Nanobody mutations against a Rikenellaceae ECF sigma factor

The surface covered by the nanobody lay on the C-terminal helices of an ECF-subfamily RNA polymerase sigma-70 factor from Rikenellaceae, where aliphatic and aromatic side chains sit among charged ones. All structures and binding effects described here were computed and would need confirming by experiment.

Target sequence: MLADNELVERVAKGSDASFAILHNRYRKKVLGYICMFIRRQDVAEDIAQDVFVKAYRSLVEGAYHDSGKFVPWLMRIARNMVIDYYRKDLPISIEENSAIEVKLRGMSTDDSPEKAIIRKQQDRCLRMLVDELPKEQREVVILRYYIGLSFKEIADFTDVSVNTALGRMRYAIINLKKRANVLERF

Starting nanobody (VHH): EVQLQASGGGLVQAGGSLRLSCAASGRISSDDPMAWFRQAPGKEREFVTAIFSEIGFTSYTDSVKGRFTISRDNAKNTVYLEMNSLKPEDTAVYYCATQDRGGFLLLLVGVGDLYWGQGTQVTVSS

Residues are numbered sequentially along each chain, without an antibody numbering scheme. In the starting model, the nanobody's CDR2 covered the stretch around target Phe151 and Ile173, while CDR3 reached toward target Gln122, Leu126 and Tyr145. Each mutant was built on, and compared with, the best design so far, called the working design.

The predicted effect of p.Leu105Val on binding was neutral. This CDR3 leucine had rested against target Leu126 and Tyr145, whereas the shorter valine only grazed target Leu176 in a shifted pose. The shift may have offset the lost packing. The mutation was not kept.

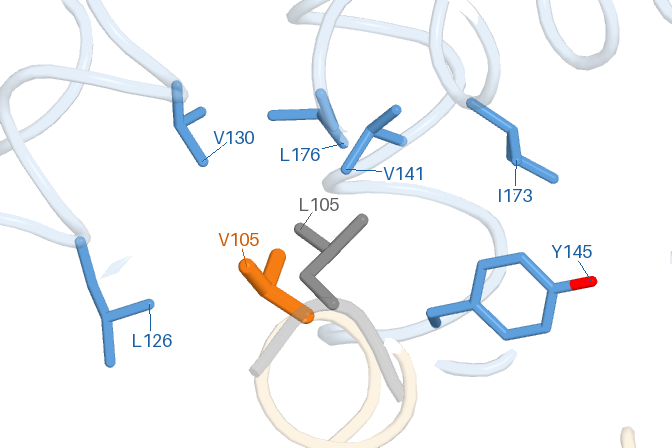
The p.Leu105Val site with target Leu126, Tyr145 and Leu176, showing the old side chain in gray, the new in orange and target residues in blue. The close-ups each come from a single predicted structure, whose polar contacts are dashed; the text goes by what most predictions agree on, which may be fewer bonds.

The modelled interface of p.Ile55Pro was likely worse than that of the working design. In CDR2, Ile55 had nestled among target Phe151, Leu166, Met169, Arg170 and Ile173, with a backbone hydrogen bond to Arg170. The mutant could not be placed reliably. Proline has less reach and constrains the backbone, either of which could have spoiled the fit.

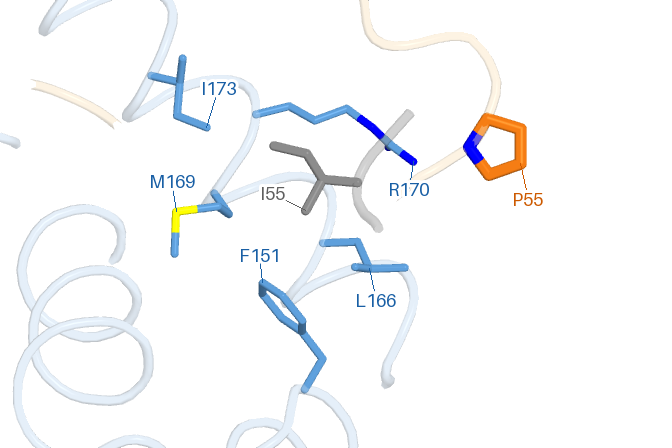
The p.Ile55Pro mutant laid onto the earlier pose, with target Phe151, Leu166, Met169, Arg170 and Ile173.

When p.Asp100Leu was evaluated, the prediction was neutral. The CDR3 aspartate had only brushed target Met107, so there seemed little to lose. The leucine mutant had no dependable pose to interpret, and Asp100 stayed.

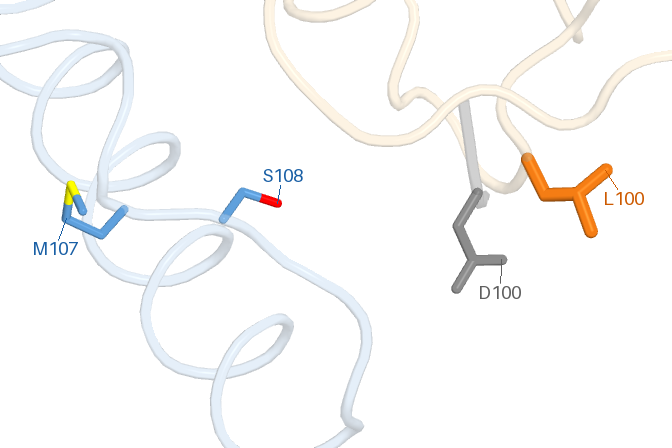
The p.Asp100Leu site with target Met107 and Ser108.

With p.Leu106Asp, predicted binding held. Leu106 in CDR3 had no consistent partner, and the aspartate just reached target Leu126. The pose moved, and binder Leu105 exchanged target Tyr145 for Tyr146. A charge seemed tolerable at this loosely engaged position, but it was not adopted.

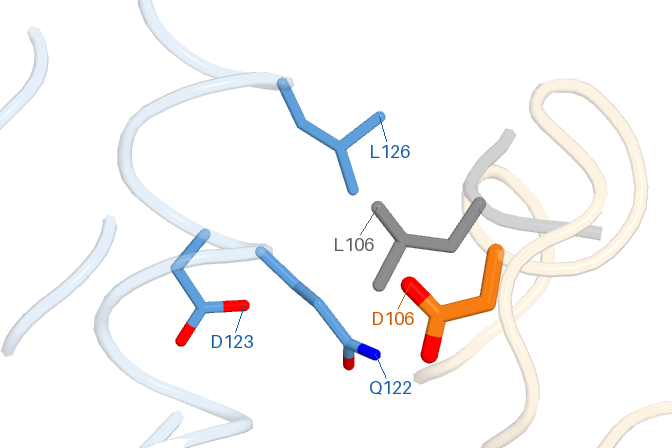
The p.Leu106Asp site with target Gln122, Asp123 and Leu126.

The combination p.Ile55Tyr + p.Phe57Tyr + p.Val109Gln weakened predicted binding. It altered the well-packed Ile55, its CDR2 neighbor Phe57, which lay on target Ile173 and Ile174, and the then unengaged Val109 of CDR3. No convincing pose emerged. Added bulk and hydroxyl groups may have suited the nonpolar patch poorly, though no single mutation could be blamed.

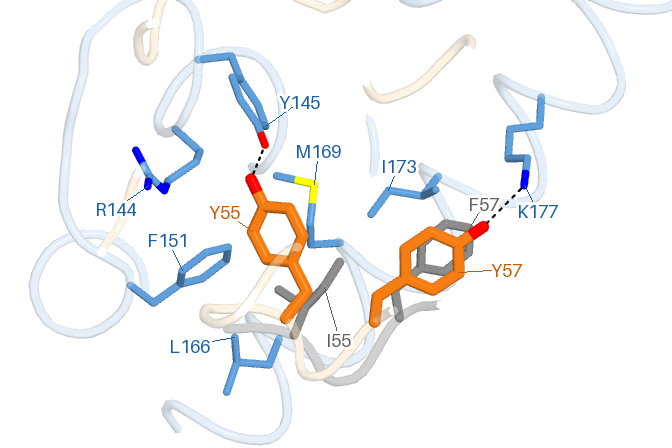
The p.Ile55Tyr + p.Phe57Tyr sites with target residues including Phe151, Leu166, Met169 and Ile173.

The computed effect of p.Asp113Ala was a large improvement. The CDR3 aspartate had formed a salt bridge with target Arg119 but also sat near the like-charged target Asp111. Alanine made a backbone hydrogen bond to target Gln122 in a new pose. Binder Gln99 and Leu106 also engaged Gln122, and binder Asp100 took over the bridge to Arg119, while binder Phe52 left target Ile173. Removing the charge plausibly relieved repulsion and let the loop resettle. This mutant became the working design.

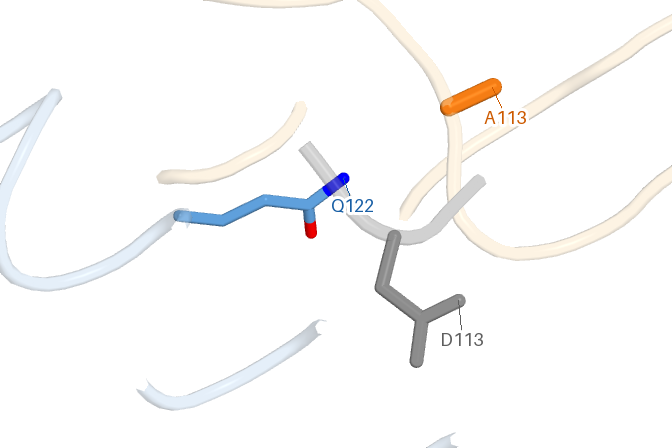
The p.Asp113Ala site with target Gln122, the old binder laid onto the new pose.

For p.Glu54Asp, the modelled interface was likely far worse than the working design's. Glu54 in CDR2 had paired with target Arg144 while lying against target Phe151, and the mutant had no reliable pose. Aspartate keeps the charge but is one methylene shorter, which suggested that reach mattered.

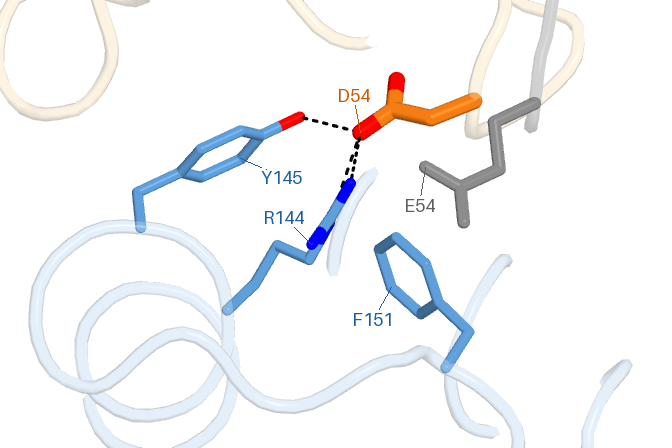
The p.Glu54Asp site with target Arg144, Tyr145 and Phe151.

The prediction for p.Gly103Ile was unfavorable. The CDR3 glycine had skimmed target Leu126, and isoleucine instead pressed against target Arg119 and Asp123. A greasy side chain is a poor partner for charged groups, and the loop may also have needed glycine's flexibility.

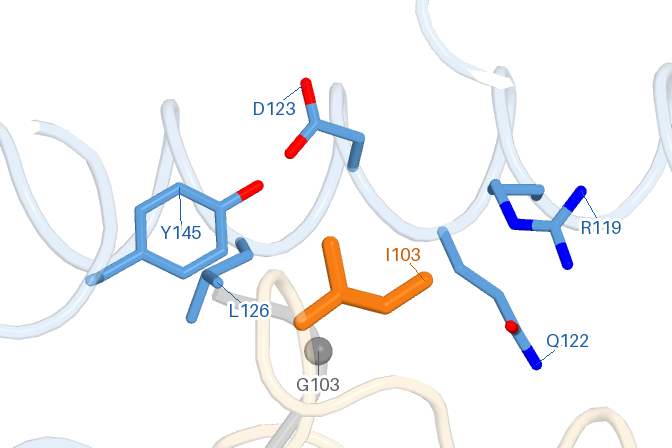
The p.Gly103Ile site with target residues including Arg119, Asp123 and Leu126.

With p.Arg27Leu + p.Glu54Gln + p.Val109Tyr, expected binding worsened sharply. Arg27 in CDR1 had no steady partner, but binder Val109 by now lay against target Leu176, Lys177 and Ala180, and Glu54 supplied the bridge to target Arg144. The mutant could not be positioned with confidence. Losing the charge at 54 and crowding at 109 were both plausible causes.

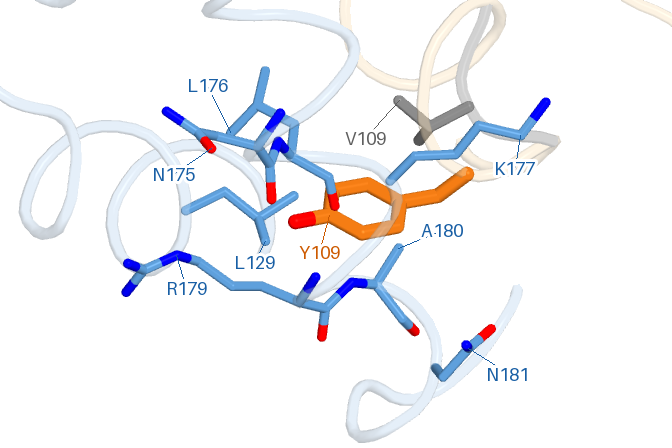
The p.Val109Tyr site, with the mutant laid onto the earlier pose, near target Leu176, Lys177 and Ala180.

The mutation p.Phe52Ile weakened modelled binding. The CDR2 phenylalanine had leaned on target Tyr145, which isoleucine scarcely reached, and binder Arg101 ended up near the like-charged target Arg144. A broad aromatic ring probably covered the tyrosine better than a branched chain could.

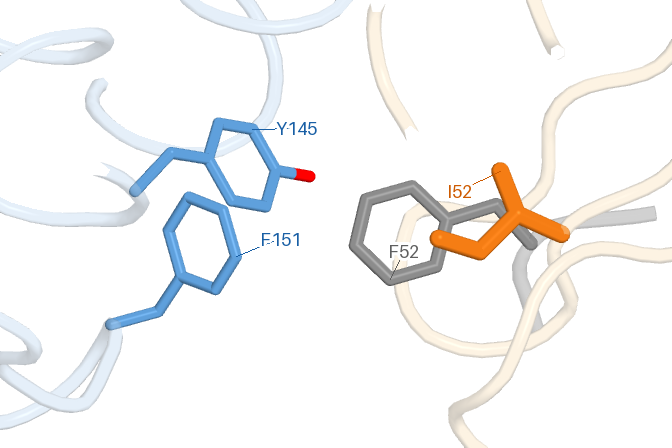
The p.Phe52Ile site with target Tyr145 and Phe151.

The predicted effect of p.Ile55Glu + p.Gln99Ser + p.Val111Tyr was a large reduction in binding. Glu55 kept target Phe151 and Leu166 but lost Met169 and Arg170. In CDR3, Ser99 lacked the hydrogen bond to target Gln122. Binder Val111 had touched target Ala180 and Phe186, pairing backbones with the latter, whereas tyrosine lay against Gln122 in a shifted pose. Placing a carboxylate in a nonpolar patch may have been costly, but that change was not tested alone.

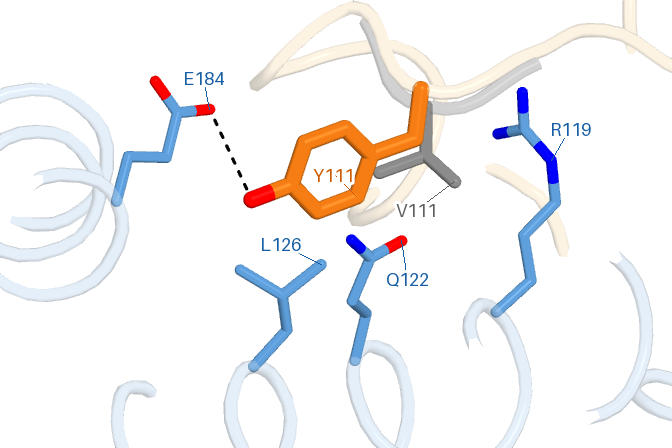
The p.Val111Tyr site with target Arg119, Gln122, Leu126 and Glu184, the old binder laid onto the new pose.

The computed interface of p.Ser59Trp was likely poorer than the working design's. The CDR2 serine had hydrogen-bonded to target Lys177, and tryptophan merely rested against it. Binder Gln99 also lost target Gln122, and binder Leu114 lost target Lys115 and Ile118. Bulk apparently could not replace a small polar partner for the lysine.

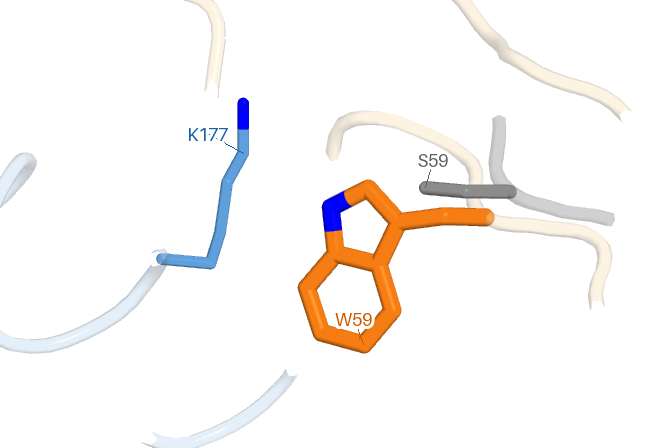
The p.Ser59Trp site with target Lys177.

For p.Glu54Tyr + p.Leu108Trp + p.Ala113Asn, the prediction was strongly unfavorable. The mutant removed the charge facing target Arg144, enlarged a CDR3 leucine that lay on target Ile173, and replaced the alanine whose backbone bonded to target Gln122. It yielded no trustworthy pose. The result matched the other replacements of Glu54, although all three mutations could have contributed.

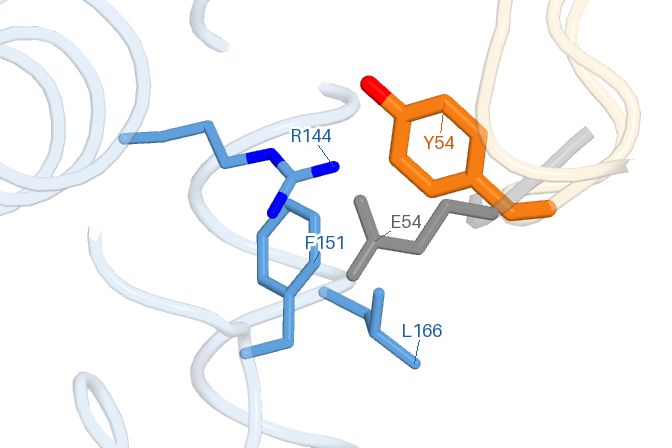
The p.Glu54Tyr site with target Arg144, Phe151 and Leu166.

With p.Phe104Asn + p.Leu105Tyr + p.Leu106Ala in CDR3, predicted binding worsened. Tyr105 spread further than leucine had, adding target Val130, Ile142 and Tyr146 while losing Leu176. However, Asn104 kept little of phenylalanine's contact with target Tyr145, and Ala106 gave up target Gln122. The pose shifted, breaking the polar links from binder Ser59, Gln99 and Asp100. These losses seem to have outweighed the wider packing.

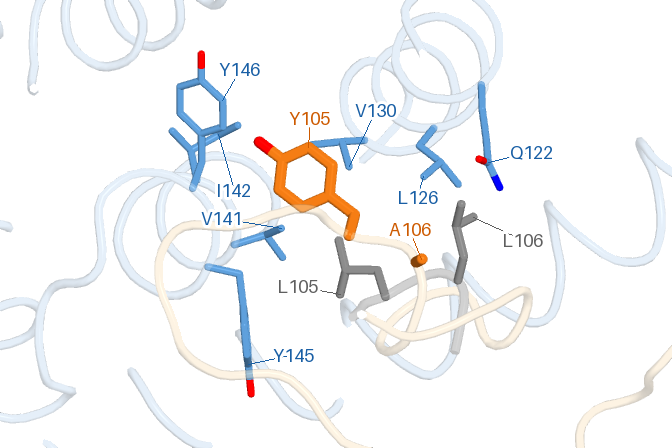
The p.Leu105Tyr + p.Leu106Ala sites with target residues including Gln122, Leu126, Tyr145 and Tyr146.

The mutation p.Val111Leu strengthened predicted binding. Leucine stayed against target Ala180 but lost valine's packing and backbone bond with target Phe186, while binder Phe52 regained target Ile173. The local contacts did not explain the gain. The mutation joined p.Asp113Ala in the working design.

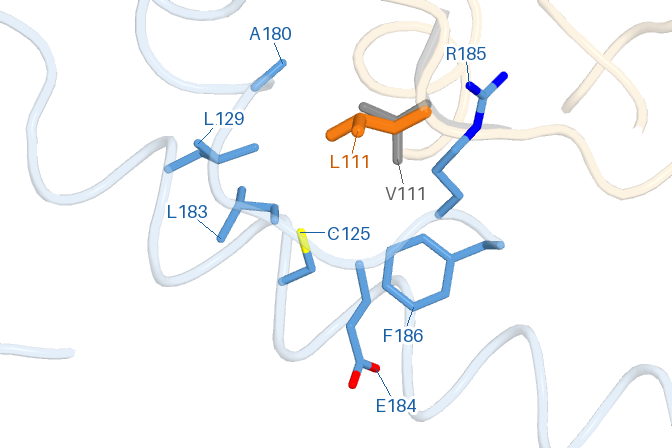
The p.Val111Leu site with target residues including Leu129, Ala180 and Phe186.

The effect of p.Leu106Arg was a reduction in computed binding. Binder Leu106 by now lay on target Gln122 and Leu126. Arginine kept Leu126, hydrogen-bonded to Gln122 and formed a salt bridge with target Asp123, but it also approached target Arg119. As the pose moved, binder Ile55 lost target Leu166 and Arg170, and binder Arg101 neared target Arg144. Repulsion and poorer CDR2 packing probably cost more than the new bonds returned.

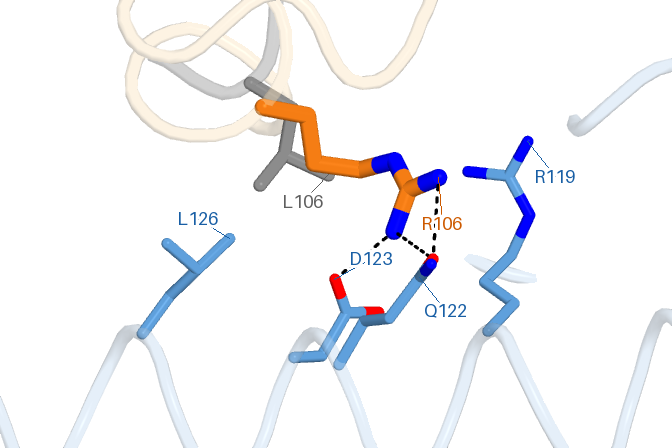
The p.Leu106Arg site with target Arg119, Gln122, Asp123 and Leu126, the old binder laid onto the new pose.

The modelled interface of p.Arg101Pro + p.Gly102Leu + p.Leu111Gly was likely better than the working design's. In CDR3, Arg101 had sat near the like-charged target Arg119, and Gly102 had made only glancing contacts. Pro101 and Leu102 both settled on target Tyr145, with Leu102 also covering Tyr146, while Gly111 left target Ala180 and just brushed Gln122. In the shifted pose, binder Asp31 in CDR1 paired with target Arg144, and framework Phe47 met target Arg185 and Phe186. Binder Gln99 and Asp100 lost their polar links, and Phe104 left Tyr145. Less repulsion and fresh tyrosine packing could explain the gain, though the mutations were not separated. All three were kept.

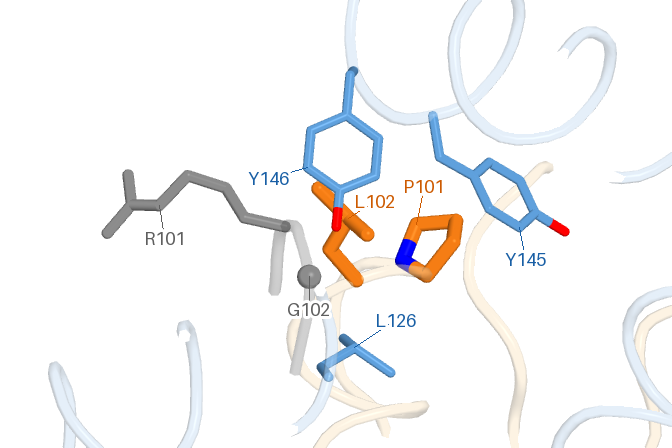
The p.Arg101Pro + p.Gly102Leu sites with target Leu126, Tyr145 and Tyr146, the old binder laid onto the new pose.

That mutant was the best overall, differing from the start by p.Arg101Pro + p.Gly102Leu + p.Val111Gly + p.Asp113Ala. Its predicted binding was far better than the starting design's, and its interface was modelled with moderate confidence.

Final nanobody: EVQLQASGGGLVQAGGSLRLSCAASGRISSDDPMAWFRQAPGKEREFVTAIFSEIGFTSYTDSVKGRFTISRDNAKNTVYLEMNSLKPEDTAVYYCATQDPLGFLLLLVGGGALYWGQGTQVTVSS

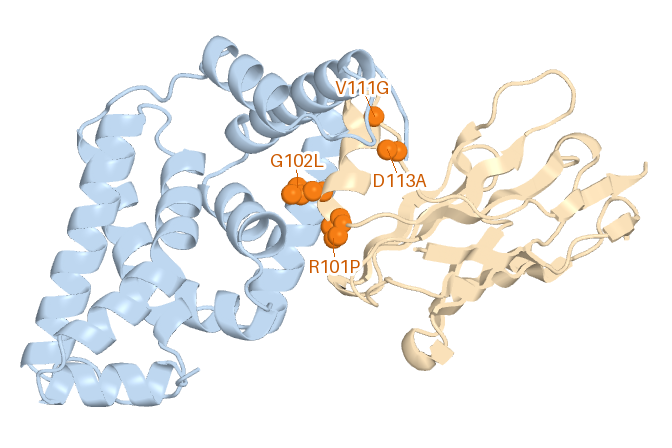
The whole final complex, with the target in pale blue, the binder in pale orange and side chains that differ from the start as orange spheres.

In CDR2, the predictions favored glutamate at 54, with both the charge and the length to meet target Arg144, and isoleucine at 55 against target Phe151, Leu166, Met169 and Arg170. They also preferred an aromatic ring at binder position 52 and a small hydrogen-bonding residue at 59 for target Lys177. In the final model, binder Phe57 covered target Ile173 and Ile174, and a largely nonpolar CDR3 carried much of the rest: Pro101, Leu102 and Leu105 at the target's tyrosines, Leu106 and Val109 at target Leu126, and Phe104, Leu107 and Leu108 around target Phe186. The predictions favored a small, uncharged residue at binder position 113. They argued against replacing Glu54 or Ile55, adding bulk at 59 or 103, and bringing positive charge near target Arg119 or Arg144, even in exchange for a new salt bridge.